# Nanobody variants against a Meloidogyne protein

The target was the No apical meristem-associated C-terminal domain-containing protein from Meloidogyne, possibly just one domain of it.

Target sequence: MEKALDHKLRNLKKRQQRLLQLKADNDSGEIKLDSKQIEALSKLDEIKLQIDSIEELQKLNVKQFKDYKKEMKAYERQRNKMDVGGS

Starting nanobody, numbered sequentially along the chain: QVQLVESGGGLVQAGGSLKVSCAASGRSVSDYSMAWFRQAPGKEREFVSGIYGGGSTYYADSVKGRFTISRDNTKNTVSLQMDSLKPEDTAVYYCAADDFPDILLIHPELYDYWGQGTQVTVSS

Modelled complex:
Amino acid sequence: MEKALDHKLRNLKKRQQRLLQLKADNDSGEIKLDSKQIEALSKLDEIKLQIDSIEELQKLNVKQFKDYKKEMKAYERQRNKMDVGGS
Amino acid sequence: QVQLVESGGGLVQAGGSLKVSCAASGRSVSDYSMAWFRQAPGKEREFVSGIYGGGSTYYADSVKGRFTISRDNTKNTVSLQMDSLKPEDTAVYYCAADDFPDILLIHPELYDYWGQGTQVTVSS
């Protein structure tokens, strides 16, 4: 889960970088956008939304993982007390 | 990962024609935006022509009407047919690929995959 989200996030950010470069080149007059480039640029807002959504999921996953580690540590301390009696 | 190898460079007289080819291995050329760049002695690498994964083509103004980019998915190659060659076309020609087949860029620093280049020399 975490590695899959990281991979998707890097891919989306790389695509965003390329689209922002296309926009900058057009704004400076270095290129004129063709119809394929205009279509690709139309997806910038969708890409930003996807990036924001994945970053929010990653925040939730970090909190959930920290909570899991706390619970496992408490469980292991309780199990160790029981094992001293029966090991 | 895609590996790219250019071939077909050589010496040609001004007004002549030459075809350079880029053989790809590892993945299909249609999975990428493919581009030709060239670098003349003492100059920066410059965009020549590109082809989207979907097959649409794009040309630098300096080569429009003289150069034709094409793709052969069966041979997994991208080719550049260069007609009406000028001494100013003398350069090392590089094949490059970008991971986004729907985005075609003119900036060489944004391309991750490169061939070793093939020399094209146009004599007057």

All structures and outcomes here were predicted computationally, and none was checked by experiment.

## 1. F100L and L110V

In the binder's CDR3, F100 lay against the target's N11, K14, R15 and R18, while L110 touched Q21 and hydrogen-bonded to R18 through its backbone. Scoring F100L with L110V suggested poorer binding, so the starting design remained the incumbent, the best so far.

No reliable pose emerged. Both replacements shrank hydrophobic side chains and may have covered less of the target helix.

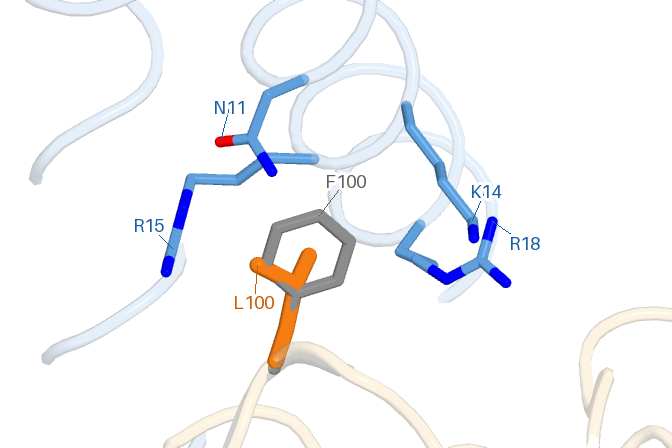
F100L overlaid on the earlier pose near target N11, K14, R15 and R18, with the old side chain gray, the new one orange and target residues blue. These views use one predicted model apiece and draw its polar contacts as dashes; only those that persist from model to model count as bonds in the text.

## 2. Y52F and D98G

Y52, in CDR2, hydrogen-bonded to target D34 and rested against K36. D98, in CDR3, formed a salt bridge with target R18. The Y52F/D98G variant lost predicted affinity and was dropped.

Its placement was uncertain. Phenylalanine lacks tyrosine's hydroxyl and glycine has no charge, so two polar interactions were probably forfeited together.

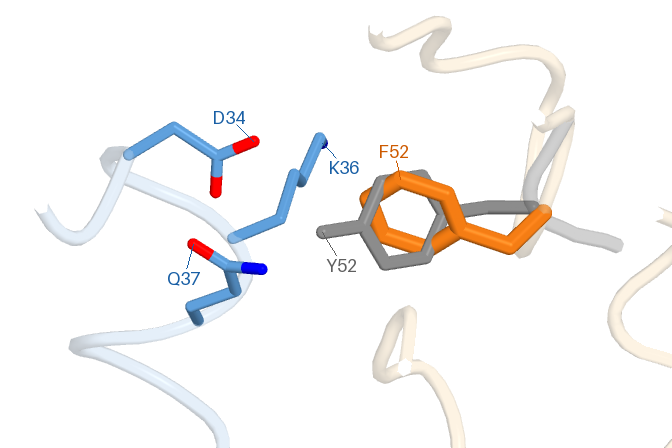
Y52F overlaid on the earlier pose near target D34, K36 and Q37.

## 3. Y52K and D112Q

Y52, the partner of target D34 and K36, became lysine, while CDR3's D112, which bridged to target K14 and R18, became glutamine. The modeled pair appeared to impair binding and was not kept.

There was no dependable pose to inspect. Both replacements made the binder more positive, which may suit these lysine- and arginine-rich patches poorly.

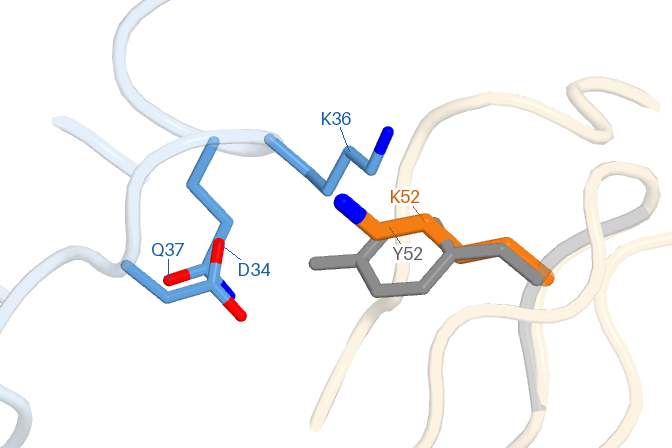
Y52K overlaid on the earlier pose near target D34, K36 and Q37.

## 4. G54D, L104I and H107R

G54 in CDR2 had no steady target contact. In CDR3, the backbone of L104 hydrogen-bonded to target Q37, and H107 packed against and hydrogen-bonded to Q21 and D25. With G54D, L104I and H107R, the binder's predicted hold tightened greatly, making this the incumbent.

D54 formed a salt bridge with target K36, I104 kept the backbone bond, and R107 bridged to D25 and E30 while still touching Q21. Matching charges at two separate sites plausibly explained the gain, though no replacement was tested alone.

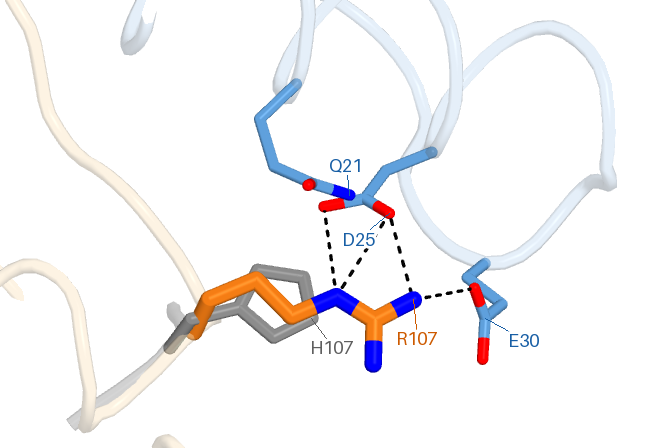
H107R beside target Q21, D25 and E30.

## 5. F100Y, I106Y and D112W

In the incumbent's CDR3, F100 contacted target K14, R15 and R18, I106 touched D25, E30 and I31, and D112 paired with K14 and R18. Scoring F100Y, I106Y and D112W together suggested much poorer binding, and the incumbent stayed.

The variant could not be placed with confidence. Three larger side chains may have crowded the loop against the target.

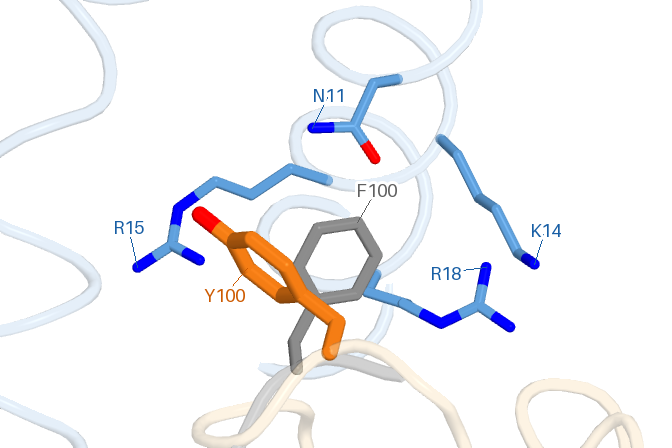
F100Y overlaid on the earlier pose near target N11, K14, R15 and R18.

## 6. Y58W and L105V

CDR2's Y58 touched target I31 and D34 and hydrogen-bonded to the backbone of K32. CDR3's L105 lay against target R18. The Y58W/L105V variant gained predicted affinity and became the incumbent.

W58 contacted I31 and Q37 but lacked the hydrogen bond. V105 still touched R18, and the binder's L110 now packed there too. The smaller valine may have let CDR3 settle against the helix, but its effect could not be separated from tryptophan's.

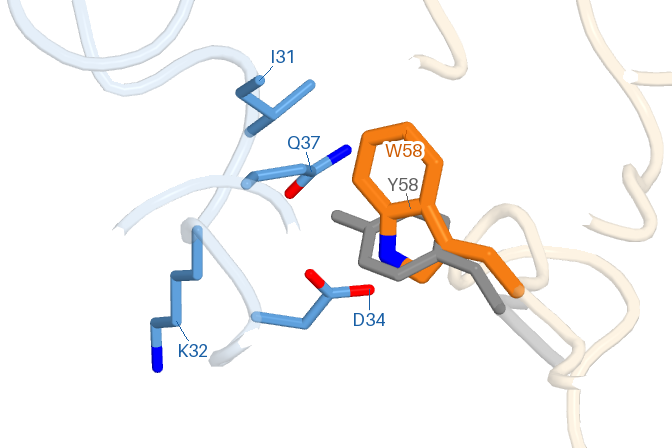
Y58W beside target I31, K32, D34 and Q37.

## 7. W58Y and E109Q

W58, resting on target I31 and Q37, reverted to tyrosine, and CDR3's E109, which had no steady target contact, became glutamine. This pair appeared to enhance modeled binding, and both replacements were carried forward.

Y58 regained its bond to the target's K32 backbone and touched D34 and Q37. The binder's Y52 also packed against D34, while R107 lost its bridge to E30. The restored hydrogen bond may have helped. Q109 made no lasting contact, so any contribution from it was presumably indirect.

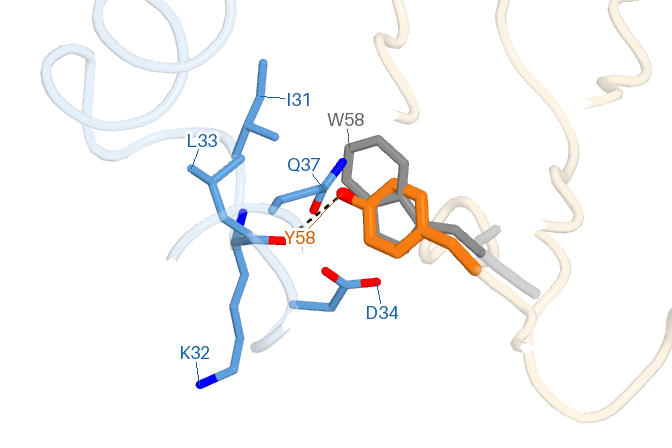
W58Y beside target I31, K32, L33, D34 and Q37.

## 8. D99L and I106V

Within CDR3, D99 now only grazed target K14, and I106 rested on I31. With D99L and I106V, the predicted hold was essentially unchanged, so the incumbent was retained.

L99 likewise skimmed K14, V106 brushed D25 and I31, and the binder's D112 lost its bridge to K14. These contacts seemed peripheral enough to weaken at little cost.

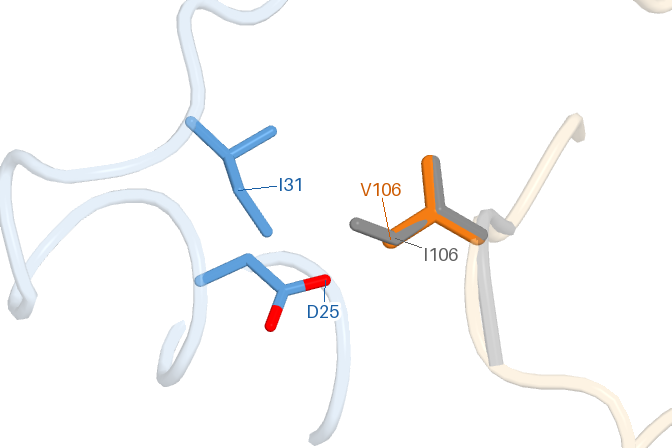
I106V beside target D25 and I31.

## 9. Y52D and D54K

The binder's Y52 hydrogen-bonded to target D34 and packed against both D34 and K36, while D54 paired with K36. Scoring Y52D with D54K suggested far poorer binding, and both were discarded.

Neither new residue kept a steady contact. Some contacts appeared elsewhere, but the binder lost its bonds from Y58 to the K32 backbone, L110 to R18 and D112 to K14. Placing an acid near target D34 and a lysine near K36 probably created repulsion that shifted the interface.

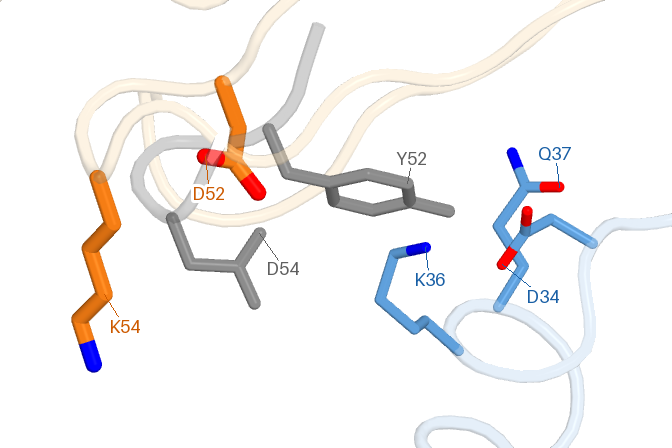
Y52D and D54K with target D34, K36 and Q37.

## 10. F100L and D102E

F100 spanned target N11, K14, R15 and R18, and nearby D102 in CDR3 formed a salt bridge with R15. The F100L/D102E variant lost predicted affinity and was set aside.

E102 preserved the bridge, while L100 no longer reached N11. New contacts from the binder's Y58 to I31 and R107 to E30 did not compensate. Leucine may have covered the long basic side chains less well than a flat ring, although the longer acid could also have cost something.

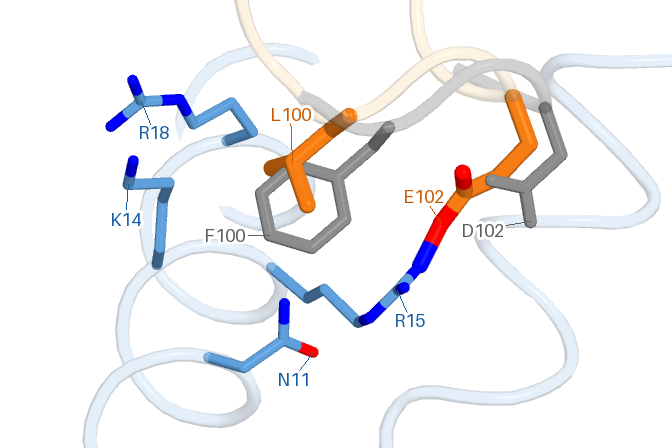
F100L and D102E beside target N11, K14, R15 and R18.

## 11. Y52M, D98E and D102G

The binder's Y52 engaged target D34 and K36, D98 paired with R18, and D102 paired with R15. Modeled together, Y52M, D98E and D102G appeared to impair binding severely, leaving the incumbent in place.

No trustworthy pose was found. Methionine could not supply tyrosine's hydroxyl and glycine could not bridge to R15, so both binding loops may have lost an anchor.

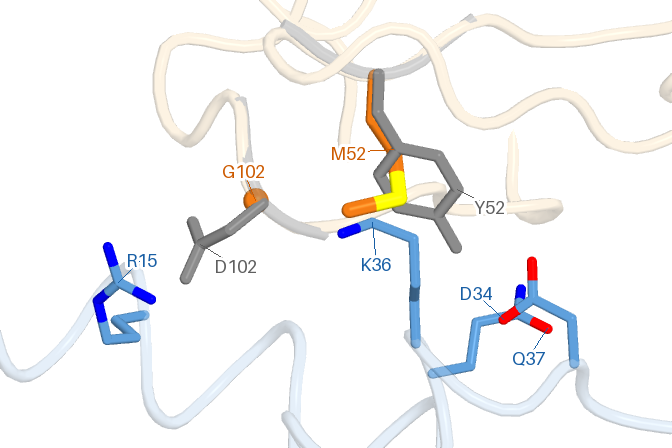
Y52M and D102G overlaid on the earlier pose near target R15, D34, K36 and Q37.

## 12. F100E and V105T

F100 covered the target helix from N11 to R18, and V105 nestled against R18 and L22. With F100E and V105T, the predicted hold loosened sharply, and neither was kept.

E100 made a salt bridge with R15 but gave up the ring's other contacts. T105 retained valine's partners, and the binder's Y52 stopped packing against D34. An extra charge pair apparently could not replace broad packing, and threonine's hydroxyl may have been unwelcome beside target L22.

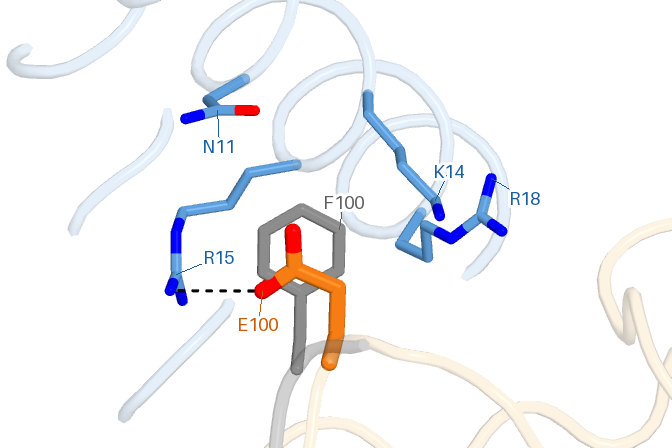
F100E beside target N11, K14, R15 and R18.

## 13. Y52Q and R107L

Y52 sat against target D34 and K36, while R107 touched Q21 and bridged to D25. Scoring Y52Q with R107L suggested much poorer binding, so the incumbent stood.

The pose was too uncertain to read. Leucine could not pair with D25, and glutamine lacked tyrosine's ring, either of which might have mattered.

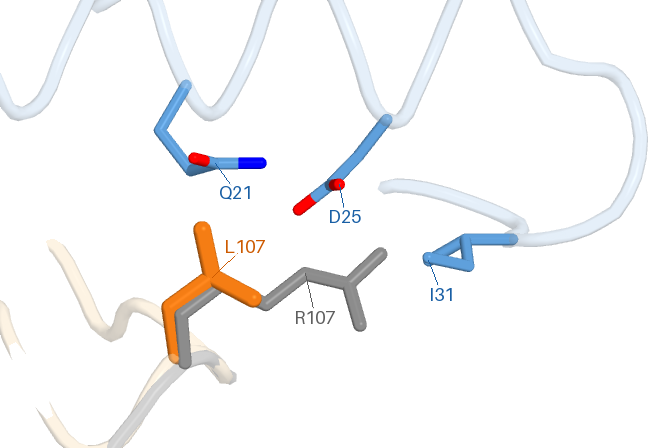
R107L overlaid on the earlier pose near target Q21, D25 and I31.

## 14. Y52E and Y58T

These two CDR2 tyrosines shared target D34, with Y52 also touching K36, and Y58 reaching Q37 and the K32 backbone. The Y52E/Y58T variant lost a great deal of predicted affinity and was dropped.

No convincing placement resulted. Removing both rings probably stripped away much of CDR2's packing, and glutamate may have repelled target D34.

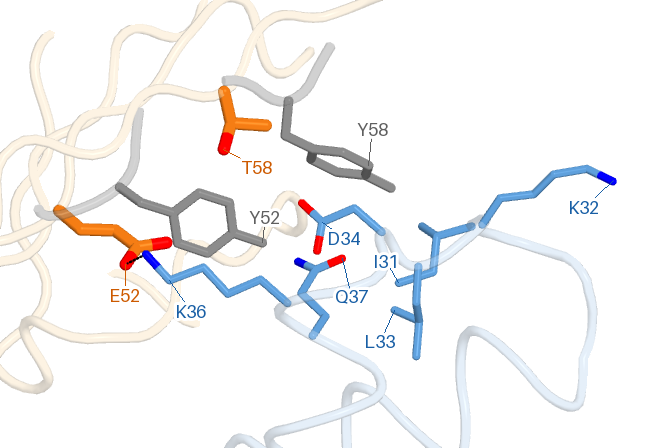
Y58T and Y52E with target I31, K32, L33, D34, K36 and Q37.

## 15. Y52F and F100E

The binder's Y52 hydrogen-bonded to target D34 and leaned on K36, while F100 lay across N11, K14, R15 and R18. Modeling Y52F with F100E indicated strongly impaired binding, and the incumbent stayed.

F52 touched K36 and Q37 but lost D34, and the binder's S56 and Y58 also shed contacts. E100 bonded to R15's side chain and backbone and touched R18, but missed N11 and K14. Although R107 regained its bridge to target E30, the lost hydroxyl and ring probably outweighed the new polar bonds.

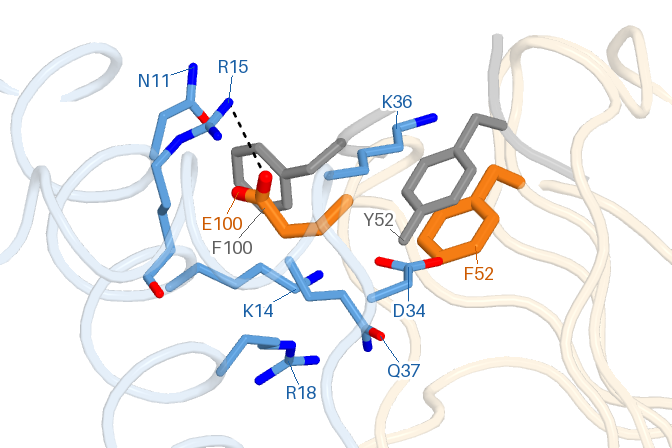
F100E and Y52F with target N11, K14, R15, R18, D34, K36 and Q37.

## 16. D99Y, R107K and D112V

In CDR3, D99 grazed target K14, R107 touched Q21 and paired with D25, and D112 bridged to K14. With D99Y, R107K and D112V, the predicted hold stayed about the same, and the replacements were not adopted.

K107 kept Q21 and bridged to both D25 and E30, which the binder's I106 now also touched. Y99 brushed K14 and R18, and V112 only skimmed R18. Lysine seemed an adequate substitute for arginine, and the D112 bridge again looked dispensable.

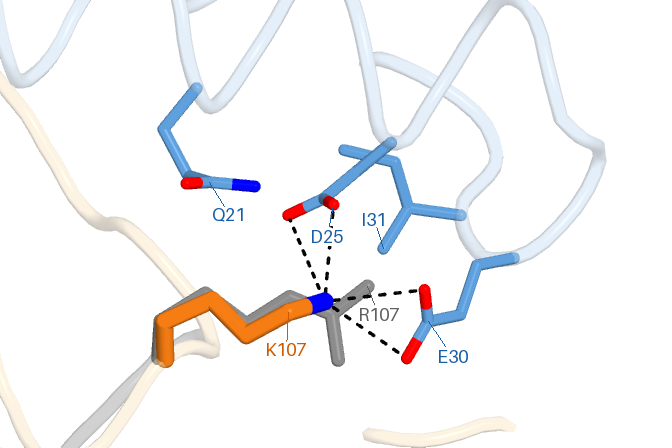
R107K beside target Q21, D25, E30 and I31.

## What the target wants from a binder

The best design was variant 7, carrying G54D, L104I, L105V, H107R and E109Q. It had a confidently modeled interface and far better predicted binding than the start.

Final sequence: QVQLVESGGGLVQAGGSLKVSCAASGRSVSDYSMAWFRQAPGKEREFVSGIYGDGSTYYADSVKGRFTISRDNTKNTVSLQMDSLKPEDTAVYYCAADDFPDIIVIRPQLYDYWGQGTQVTVSS

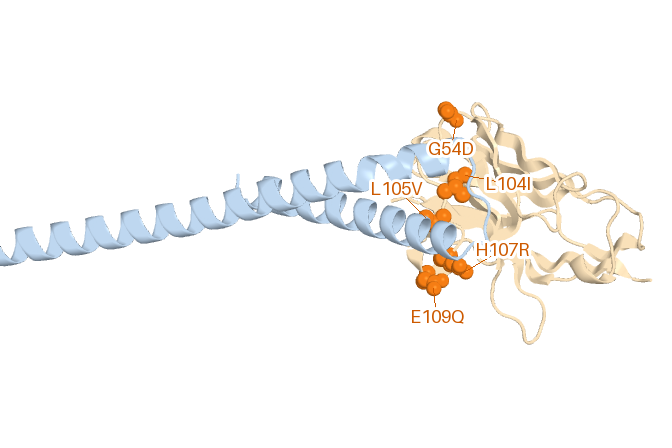
The final complex, with the target pale blue, the binder pale orange and side chains that differ from the start as orange spheres.

Because replacements always came in groups, the preferences at single positions are inferences. Along the target's basic helix, the predictions favored phenylalanine at binder position 100, flanked by acids at 98 and 102 facing R18 and R15. They also favored hydrophobic residues at 105 and 110 against R18, L22 and Q21, and arginine or lysine at 107 facing D25.

Around target K32 to Q37, they favored tyrosines at binder positions 52 and 58, supplying both packing and hydrogen bonds, and aspartate at 54 opposite K36. Positions 99, 106 and 112 tolerated some change, though not the variant with large aromatics at both 106 and 112.

The predictions argued against placing like charges opposite each other, trading broad aromatic packing for one salt bridge, and replacing the binder's Y52 or F100, since every variant that altered either fared worse.